Client: What surface of the target does the binder cover?

Consultant: A patch of strands, helix and adjoining loops on a WGR domain-containing protein from Micromonosporaceae, with both nonpolar and charged side chains.

Client: Here is the target sequence: MGRVEHWFNRSYRAGRRDVYLLRTPTGWQVVGREGGSGGREVTYYFDDEAEARRMVQAMKDAVPAHLGNWALMPQPPGR

And the starting nanobody: QVQLQESGGGLVQAGGSLRLSCAASRSLRFLISMNWYRQPPGMQRELVATIKGSGRTNYADSVKGRFTISRDRARNTVYLQMNSLKPEDTGVYYCNAVQIGPRGFSPEEYWGQGTQVTVSS

The two are predicted to dock like this:
């Protein structure tokens, strides 16, 4: 299992939103987090990448416009 | 707020067919799944069929090969085609939709009121 993408909405505390795309041995996983570290997470599983990426976009589109300033975060090397 | 309205239930002879419809009051833009459940008389509600936002389908073993779930995205409607009906298919059929809510990442779940299906022997 490895993190492929991490999106951050450039908001802090309660307004913080993170969306992760991960590859798993059996498919794909998308995680949405509200409120940063220790915040509430929801997880969705998919068989294929295209479906998982549609979920990533849906999560980004679902936040209010004032929280929708998304940035693609750099990934650490080798992990 | 999304409202779901089932239709198409009724009385049918064993071996017959029915097509159930479930219309959503507005577009389900961030759909995770739409589902059909049924509740036989005096029994617990059970999942019958699922269609994912991707179009992928799954069925309970008791209905495989006889029932087909499908989605008309333009009409915001999901269907359950029920063929080769048996008396044990009798029950109230409920439509259920799960999508990402407009304010966050948490799923929102919606239920219809149910439609009666009665299969006579």
């Amino acid at each position: 299992m490895g993190r492929v993408e991490h999106w951050f909405n450039r908001s802090y505390r309660a307004g913080r939103r993170d969306v992760y795309l991960l590859r798993t041995p059996t498919g794909w996983q998308v995680v949405g987090r509200e409120g940063g570290s220790g915040g509430r997470e929801v997880t969705y599983y998919f068989d294929d990448e295209a479906e998982a990426r549609r979920m990533v976009q849906a999560m980004k589109d679902a936040v209010p416009a004032h929280l929708g300033n998304w940035a693609l975060m750099p990934q650490p090397p080798g992990r | 707020q999304v409202q779901l309205q089932e239709s198409g239930g009724g009385l049918v002879q064993a071996g017959g067919s029915l097509r159930l419809s479930c219309a959503a009051s507005r577009s389900l833009r961030f759909l995770i799944s739409m589902n059909w459940y049924r509740q036989p008389p005096g029994m617990q509600r059970e999942l019958v069929a699922t269609i994912k936002g991707s179009g992928r389908t799954n069925y309970a073993d008791s209905v495989k090969g006889r029932f087909t779930i499908s989605r008309d995205r333009a009409r915001n409607t999901v269907y359950l085609q029920m063929n080769s009906l048996k008396p044990e298919d009798t029950g109230v059929y409920y439509c259920n939709a799960v999508q990402i809510g407009p304010r966050g990442f948490s799923p929102e779940e919606y239920w219809g009121q149910g439609t009666q299906v009665t299969v006579s022997s």

Consultant: Every structure and outcome here is a model's prediction, not an experimental finding. Numbering runs sequentially along each chain, without an antibody scheme. The starting nanobody has no reliable placement on the target.

Client: What does F105P do in the binder's CDR3 loop?

Consultant: It is predicted to be harmful. Proline removes an aromatic ring and restricts the backbone, but neither version docks convincingly, so contacts cannot explain the result.

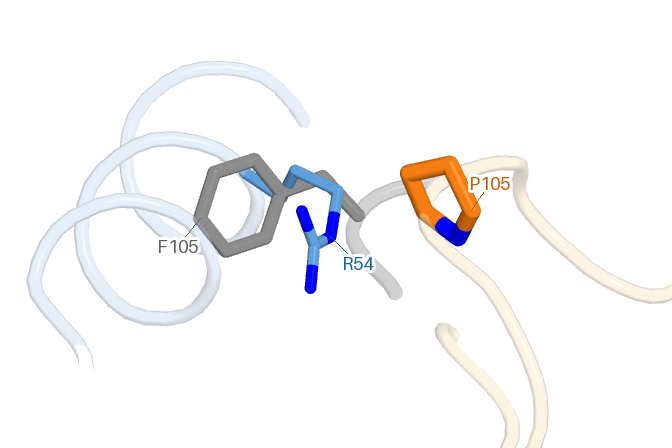
F105P near target Arg54, with the old binder laid onto the new pose; old side chains are gray, new ones orange and target residues blue. Only one of the repeated predictions is pictured each time, with dashes for its possible hydrogen bonds; the text counts only contacts that most of the models share.

Client: And I100V, F105M and P107T together, all in CDR3?

Consultant: That design underperforms the start in silico. It trims two nonpolar side chains and frees a proline position, still without a trustworthy pose to interpret. The start stays.

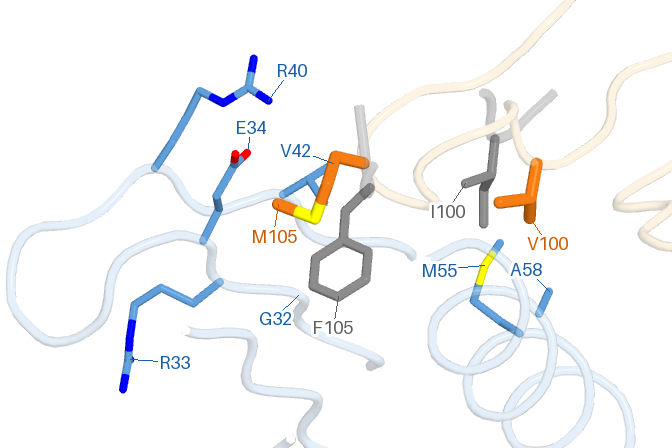
F105M and I100V near target Glu34, Val42, Met55 and Ala58.

Client: What about K52R in CDR2 with R103G in CDR3?

Consultant: Computed binding goes up, making this the best design so far. A credible pose appears: binder Arg52 grazes target Glu51, and the Gly103 backbone hydrogen-bonds to target Arg17. Removing a positive charge near that arginine may help, though neither edit is tested alone.

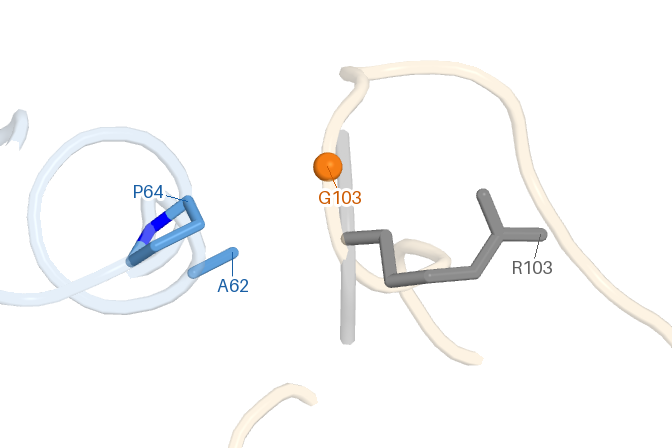
R103G near target Ala62 and Pro64.

Client: Building on that, F30I in CDR1 with R52P?

Consultant: Predicted affinity decreases. Binder Phe30 rests against target Asp61 and Ala62, and Arg52 lies beside Glu51; after the edits, the placement is uncertain. Losing either the ring or the charge could be responsible.

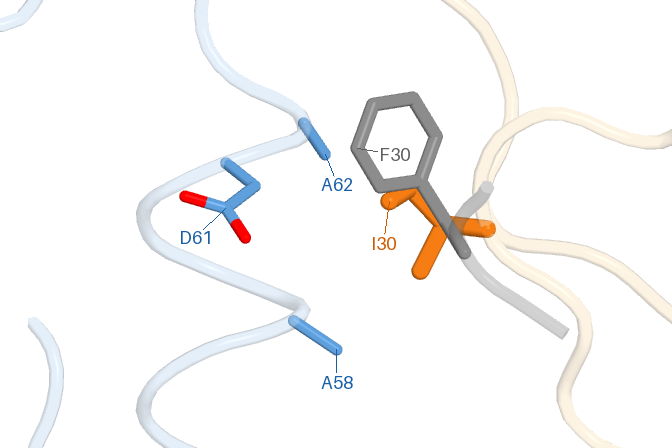
F30I near target Ala58, Asp61 and Ala62.

Client: How do R29K and I32P fare in CDR1?

Consultant: They are predicted to be very harmful. Binder Arg29 has no lasting contact, but Ile32 nestles against target Tyr44 and Met55. Proline may spoil that packing or bend the loop, although the variant offers no dependable pose to confirm it.

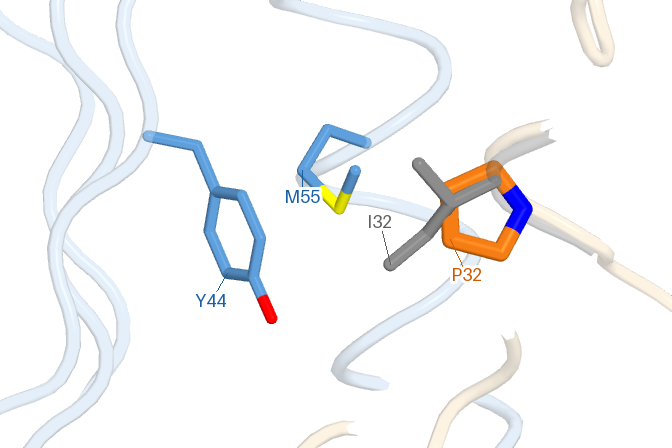
I32P near target Tyr44 and Met55, with the variant laid onto the earlier design's pose.

Client: And I100L alone?

Consultant: Predicted affinity increases greatly, and this becomes the best design so far. Binder Ile100 touches target Met55, Ala58 and Met59; leucine keeps those and adds Tyr44 and Ala62. The two residues are the same size, but leucine branches farther from the backbone, which probably suits this nonpolar helix face. The gain comes despite binder Phe105 losing a backbone hydrogen bond to target Glu34.

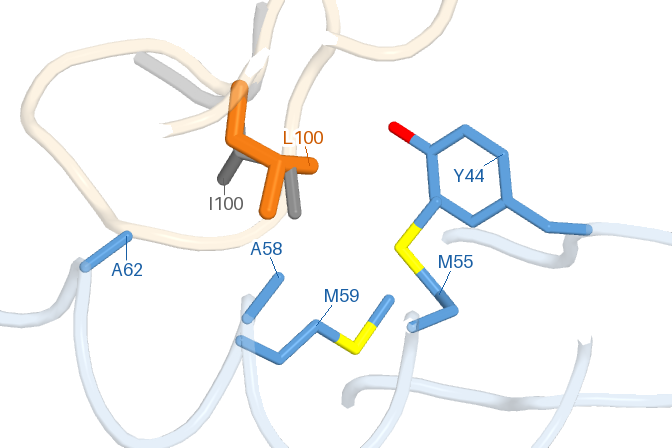
I100L among target Tyr44, Met55, Ala58, Met59 and Ala62.

Client: What happens with F30I and G103R?

Consultant: Computed binding goes down sharply, and no clear pose remains. Binder Phe30 covers target Ala58, Asp61 and Ala62, while Gly103 skims Arg17, Glu34, Val63 and Pro64. Isoleucine may cover the helix less well, and arginine may crowd or repel target Arg17.

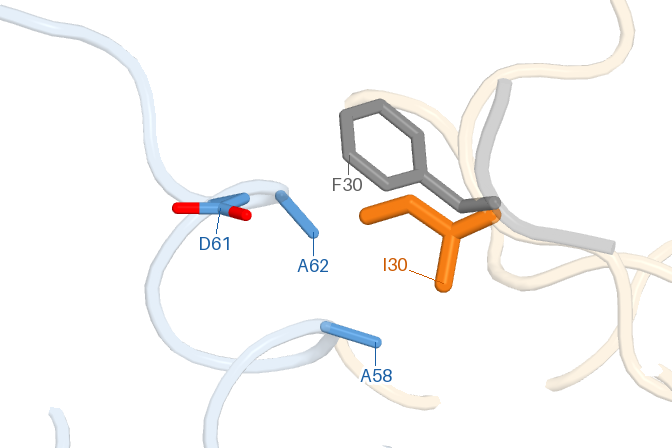
F30I beside target Ala58, Asp61 and Ala62.

Client: What about R52A with G103A?

Consultant: The pair is predicted to bind much more weakly. In the best design so far, binder Arg52 forms a salt bridge with target Glu51, which alanine cannot make. Even a methyl group might also disturb the loop at binder position 103. With the placement unresolved, either could matter.

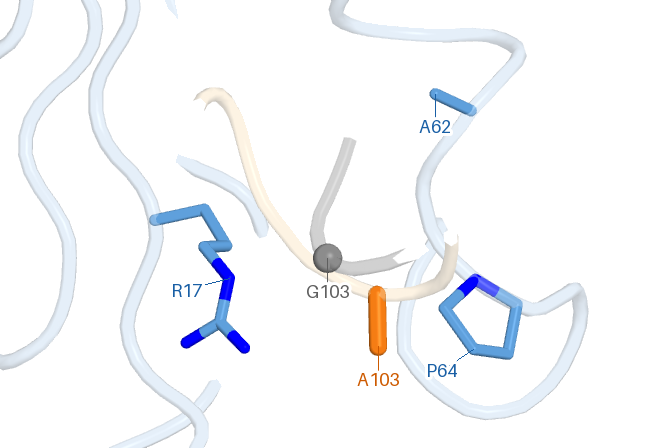
G103A near target Arg17, Ala62 and Pro64.

Client: And G103S with F105Q?

Consultant: This design underperforms badly in silico and has no settled pose. Binder Phe105 lies across the target's strands, including Val19, Gly32 and Val42, reaches Met59 and Val63, and makes a backbone hydrogen bond to Tyr44. Polar glutamine probably suits that largely nonpolar spot poorly, though replacing Gly103 may contribute.

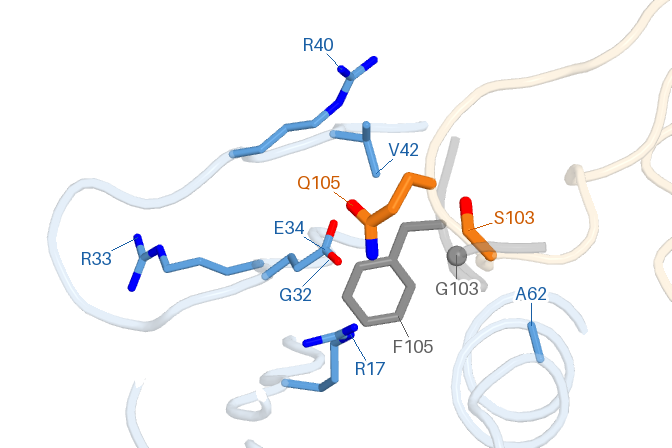
F105Q and G103S near target Arg17, Gly32, Glu34 and Val42.

Client: What does S106P do by itself in CDR3?

Consultant: Predicted affinity decreases steeply. Binder Ser106 hydrogen-bonds to target Arg40, whereas the proline variant cannot be placed reliably. Proline lacks a backbone NH and constrains the chain, so it plausibly stops this stretch from lying along the target's strands.

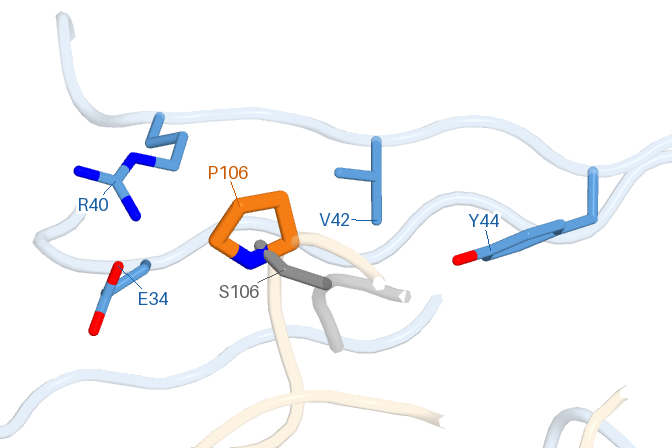
S106P near target Glu34, Arg40, Val42 and Tyr44.

Client: Suppose R52K and L100I accompany S106P?

Consultant: Computed binding again goes far down, leaving no credible pose. The edits affect the salt bridge to target Glu51, the helix packing and the bond to Arg40. Both isoleucine and proline already fare poorly in single comparisons, so this says little about lysine.

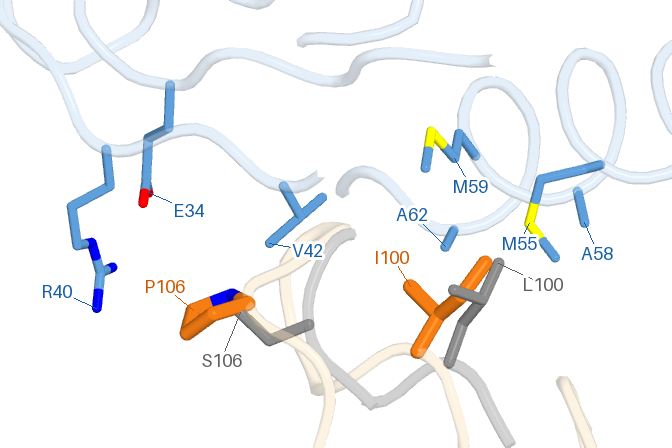
L100I and S106P near target Arg40, Val42, Met55 and Met59.

Client: How about G53E in CDR2 with P102S in CDR3?

Consultant: Together they are predicted to be helpful, and both carry forward. Binder Gly53 has no steady partner, but Glu53 forms a salt bridge with target Arg54. Ser102 gives up proline's faint contact with target Ala62 and Pro64. The new charge pair is the likelier cause, though it is not isolated.

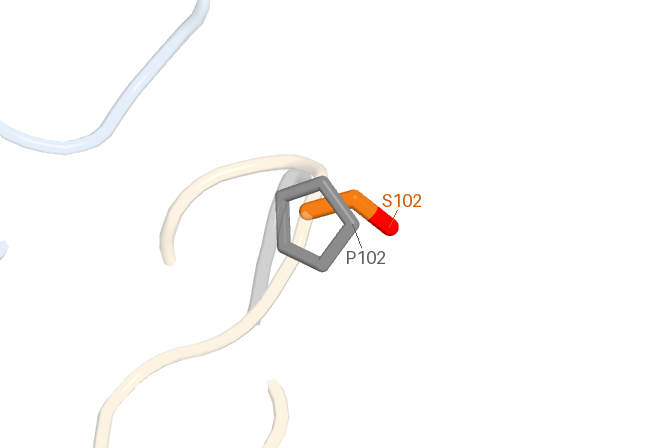
P102S, with no target residue close enough to be drawn.

Client: Then S102P, F105M and S106L?

Consultant: This design is predicted to bind more tightly and becomes the best design so far. Binder Pro102 again brushes target Ala62 and Pro64. Met105 keeps phenylalanine's contacts with target Arg17, Val19, Gly32, Glu34 and Met59, trading Arg33, Val42 and Val63 for Trp70. Its backbone bonds to Glu34 as well as Tyr44. Where Ser106 now makes only glancing contacts, Leu106 presses against target Glu34, Arg40 and Val42 and adds a backbone bond to Glu34.

Elsewhere, binder Gly103 regains its bond to target Arg17 and Pro107 meets Val42, while Leu100 leaves Tyr44. The loop seems to settle better along the strands, but no single edit can take the credit.

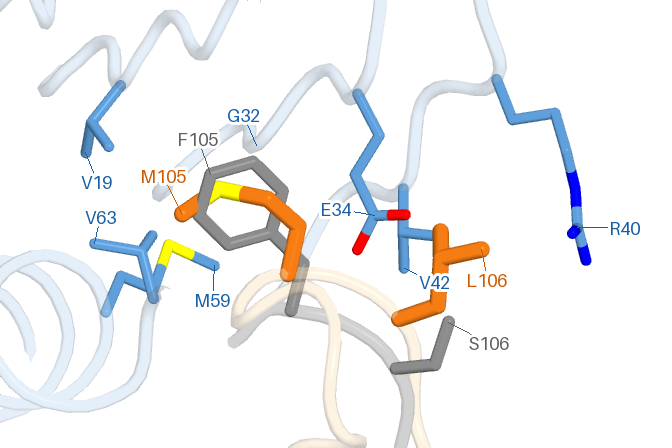
F105M and S106L among target Val19, Glu34, Arg40, Val42 and Met59.

Client: What of F30Q with G101S in CDR3?

Consultant: Computed binding goes down. Binder Gln30 keeps target Ala62 but loses the ring's contacts with Ala58 and Asp61. Ser101 just reaches target Glu34, where glycine has no stable contact, and binder Leu106 loses its backbone bond to that residue. Either loss could explain the decline.

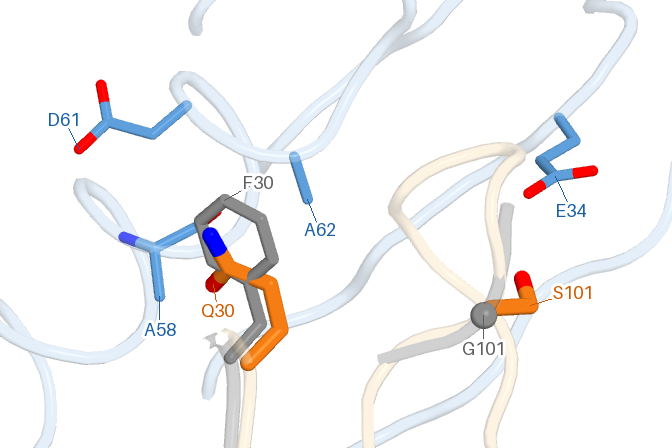
F30Q and G101S near target Glu34, Ala58, Asp61 and Ala62.

Client: And L100Q with L106T?

Consultant: They are predicted to be severely harmful, and the pose becomes uncertain. Binder Leu100 sits on the target's helix around Met55 and Met59, and Leu106 on the strands around Val42. Polar replacements probably weaken packing at one or both places.

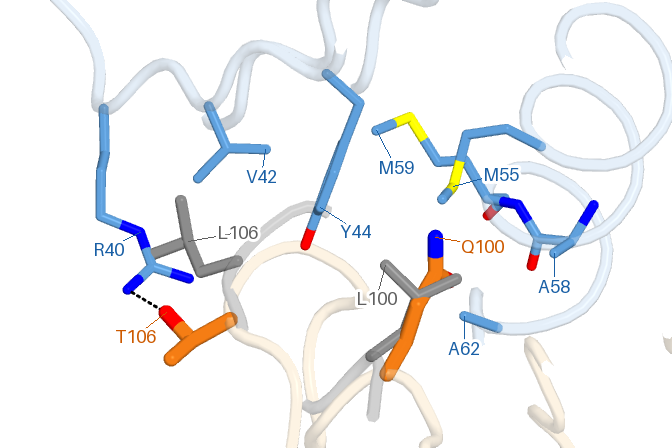
L100Q and L106T near target Arg40, Val42, Met55 and Met59.

Client: What about G103L with P107T?

Consultant: Predicted affinity decreases markedly, with no reliable docking. Binder Gly103 bonds through its backbone to target Arg17, and Pro107 leans on Val42. Leucine may be too bulky there, while threonine may loosen the loop.

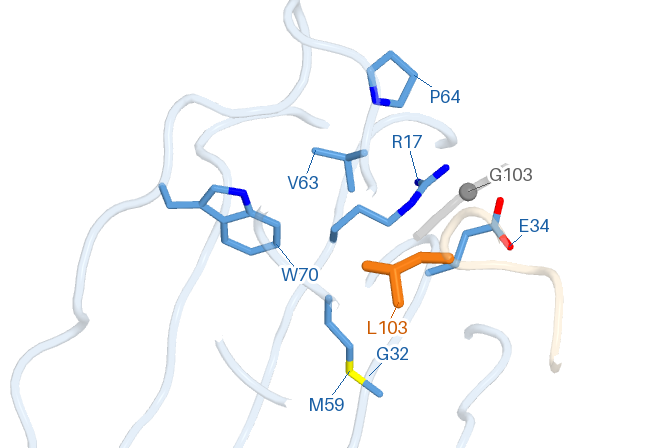
G103L near target Arg17, Glu34, Val63, Pro64 and Trp70.

Client: Which design is best overall?

Consultant: The one carrying K52R, G53E, I100L, R103G, F105M and S106L. It far outperforms the start in silico and has a confidently modelled interface.

Its sequence is: QVQLQESGGGLVQAGGSLRLSCAASRSLRFLISMNWYRQPPGMQRELVATIRESGRTNYADSVKGRFTISRDRARNTVYLQMNSLKPEDTGVYYCNAVQLGPGGMLPEEYWGQGTQVTVSS

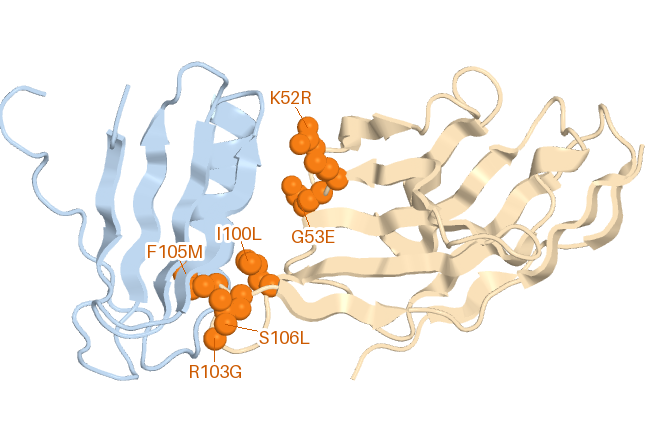
The whole final complex, with the target pale blue, the binder pale orange and side chains that differ from the start as orange spheres.

Client: So what does this target want from a binder?

Consultant: The predictions favor nonpolar packing bordered by matched charges. On the target's helix, from Met55 to Ala62, they favor binder Phe30, Ile32 and especially Leu100, whose advantage over isoleucine is isolated. Along the strands, they favor binder Met105, Leu106 and Pro107, with a backbone able to bond to target Glu34 and Tyr44, and a small Gly103 beside target Arg17.

In CDR2, binder Arg52 pairs with target Asp47 and Glu51, and binder Arg56 with those and Asp48. Binder Ser54 hydrogen-bonds to target Glu51, and binder Glu53 pairs with target Arg54. Ser54 and Arg56 are never edited, so their value is inferred from contacts alone.

The predictions disfavor proline at binder positions 105 and 106. Less certainly, because the edits come in groups, they also disfavor proline at 32, glutamine at 30, 100 or 105, and replacing Phe30, Arg52 or Gly103.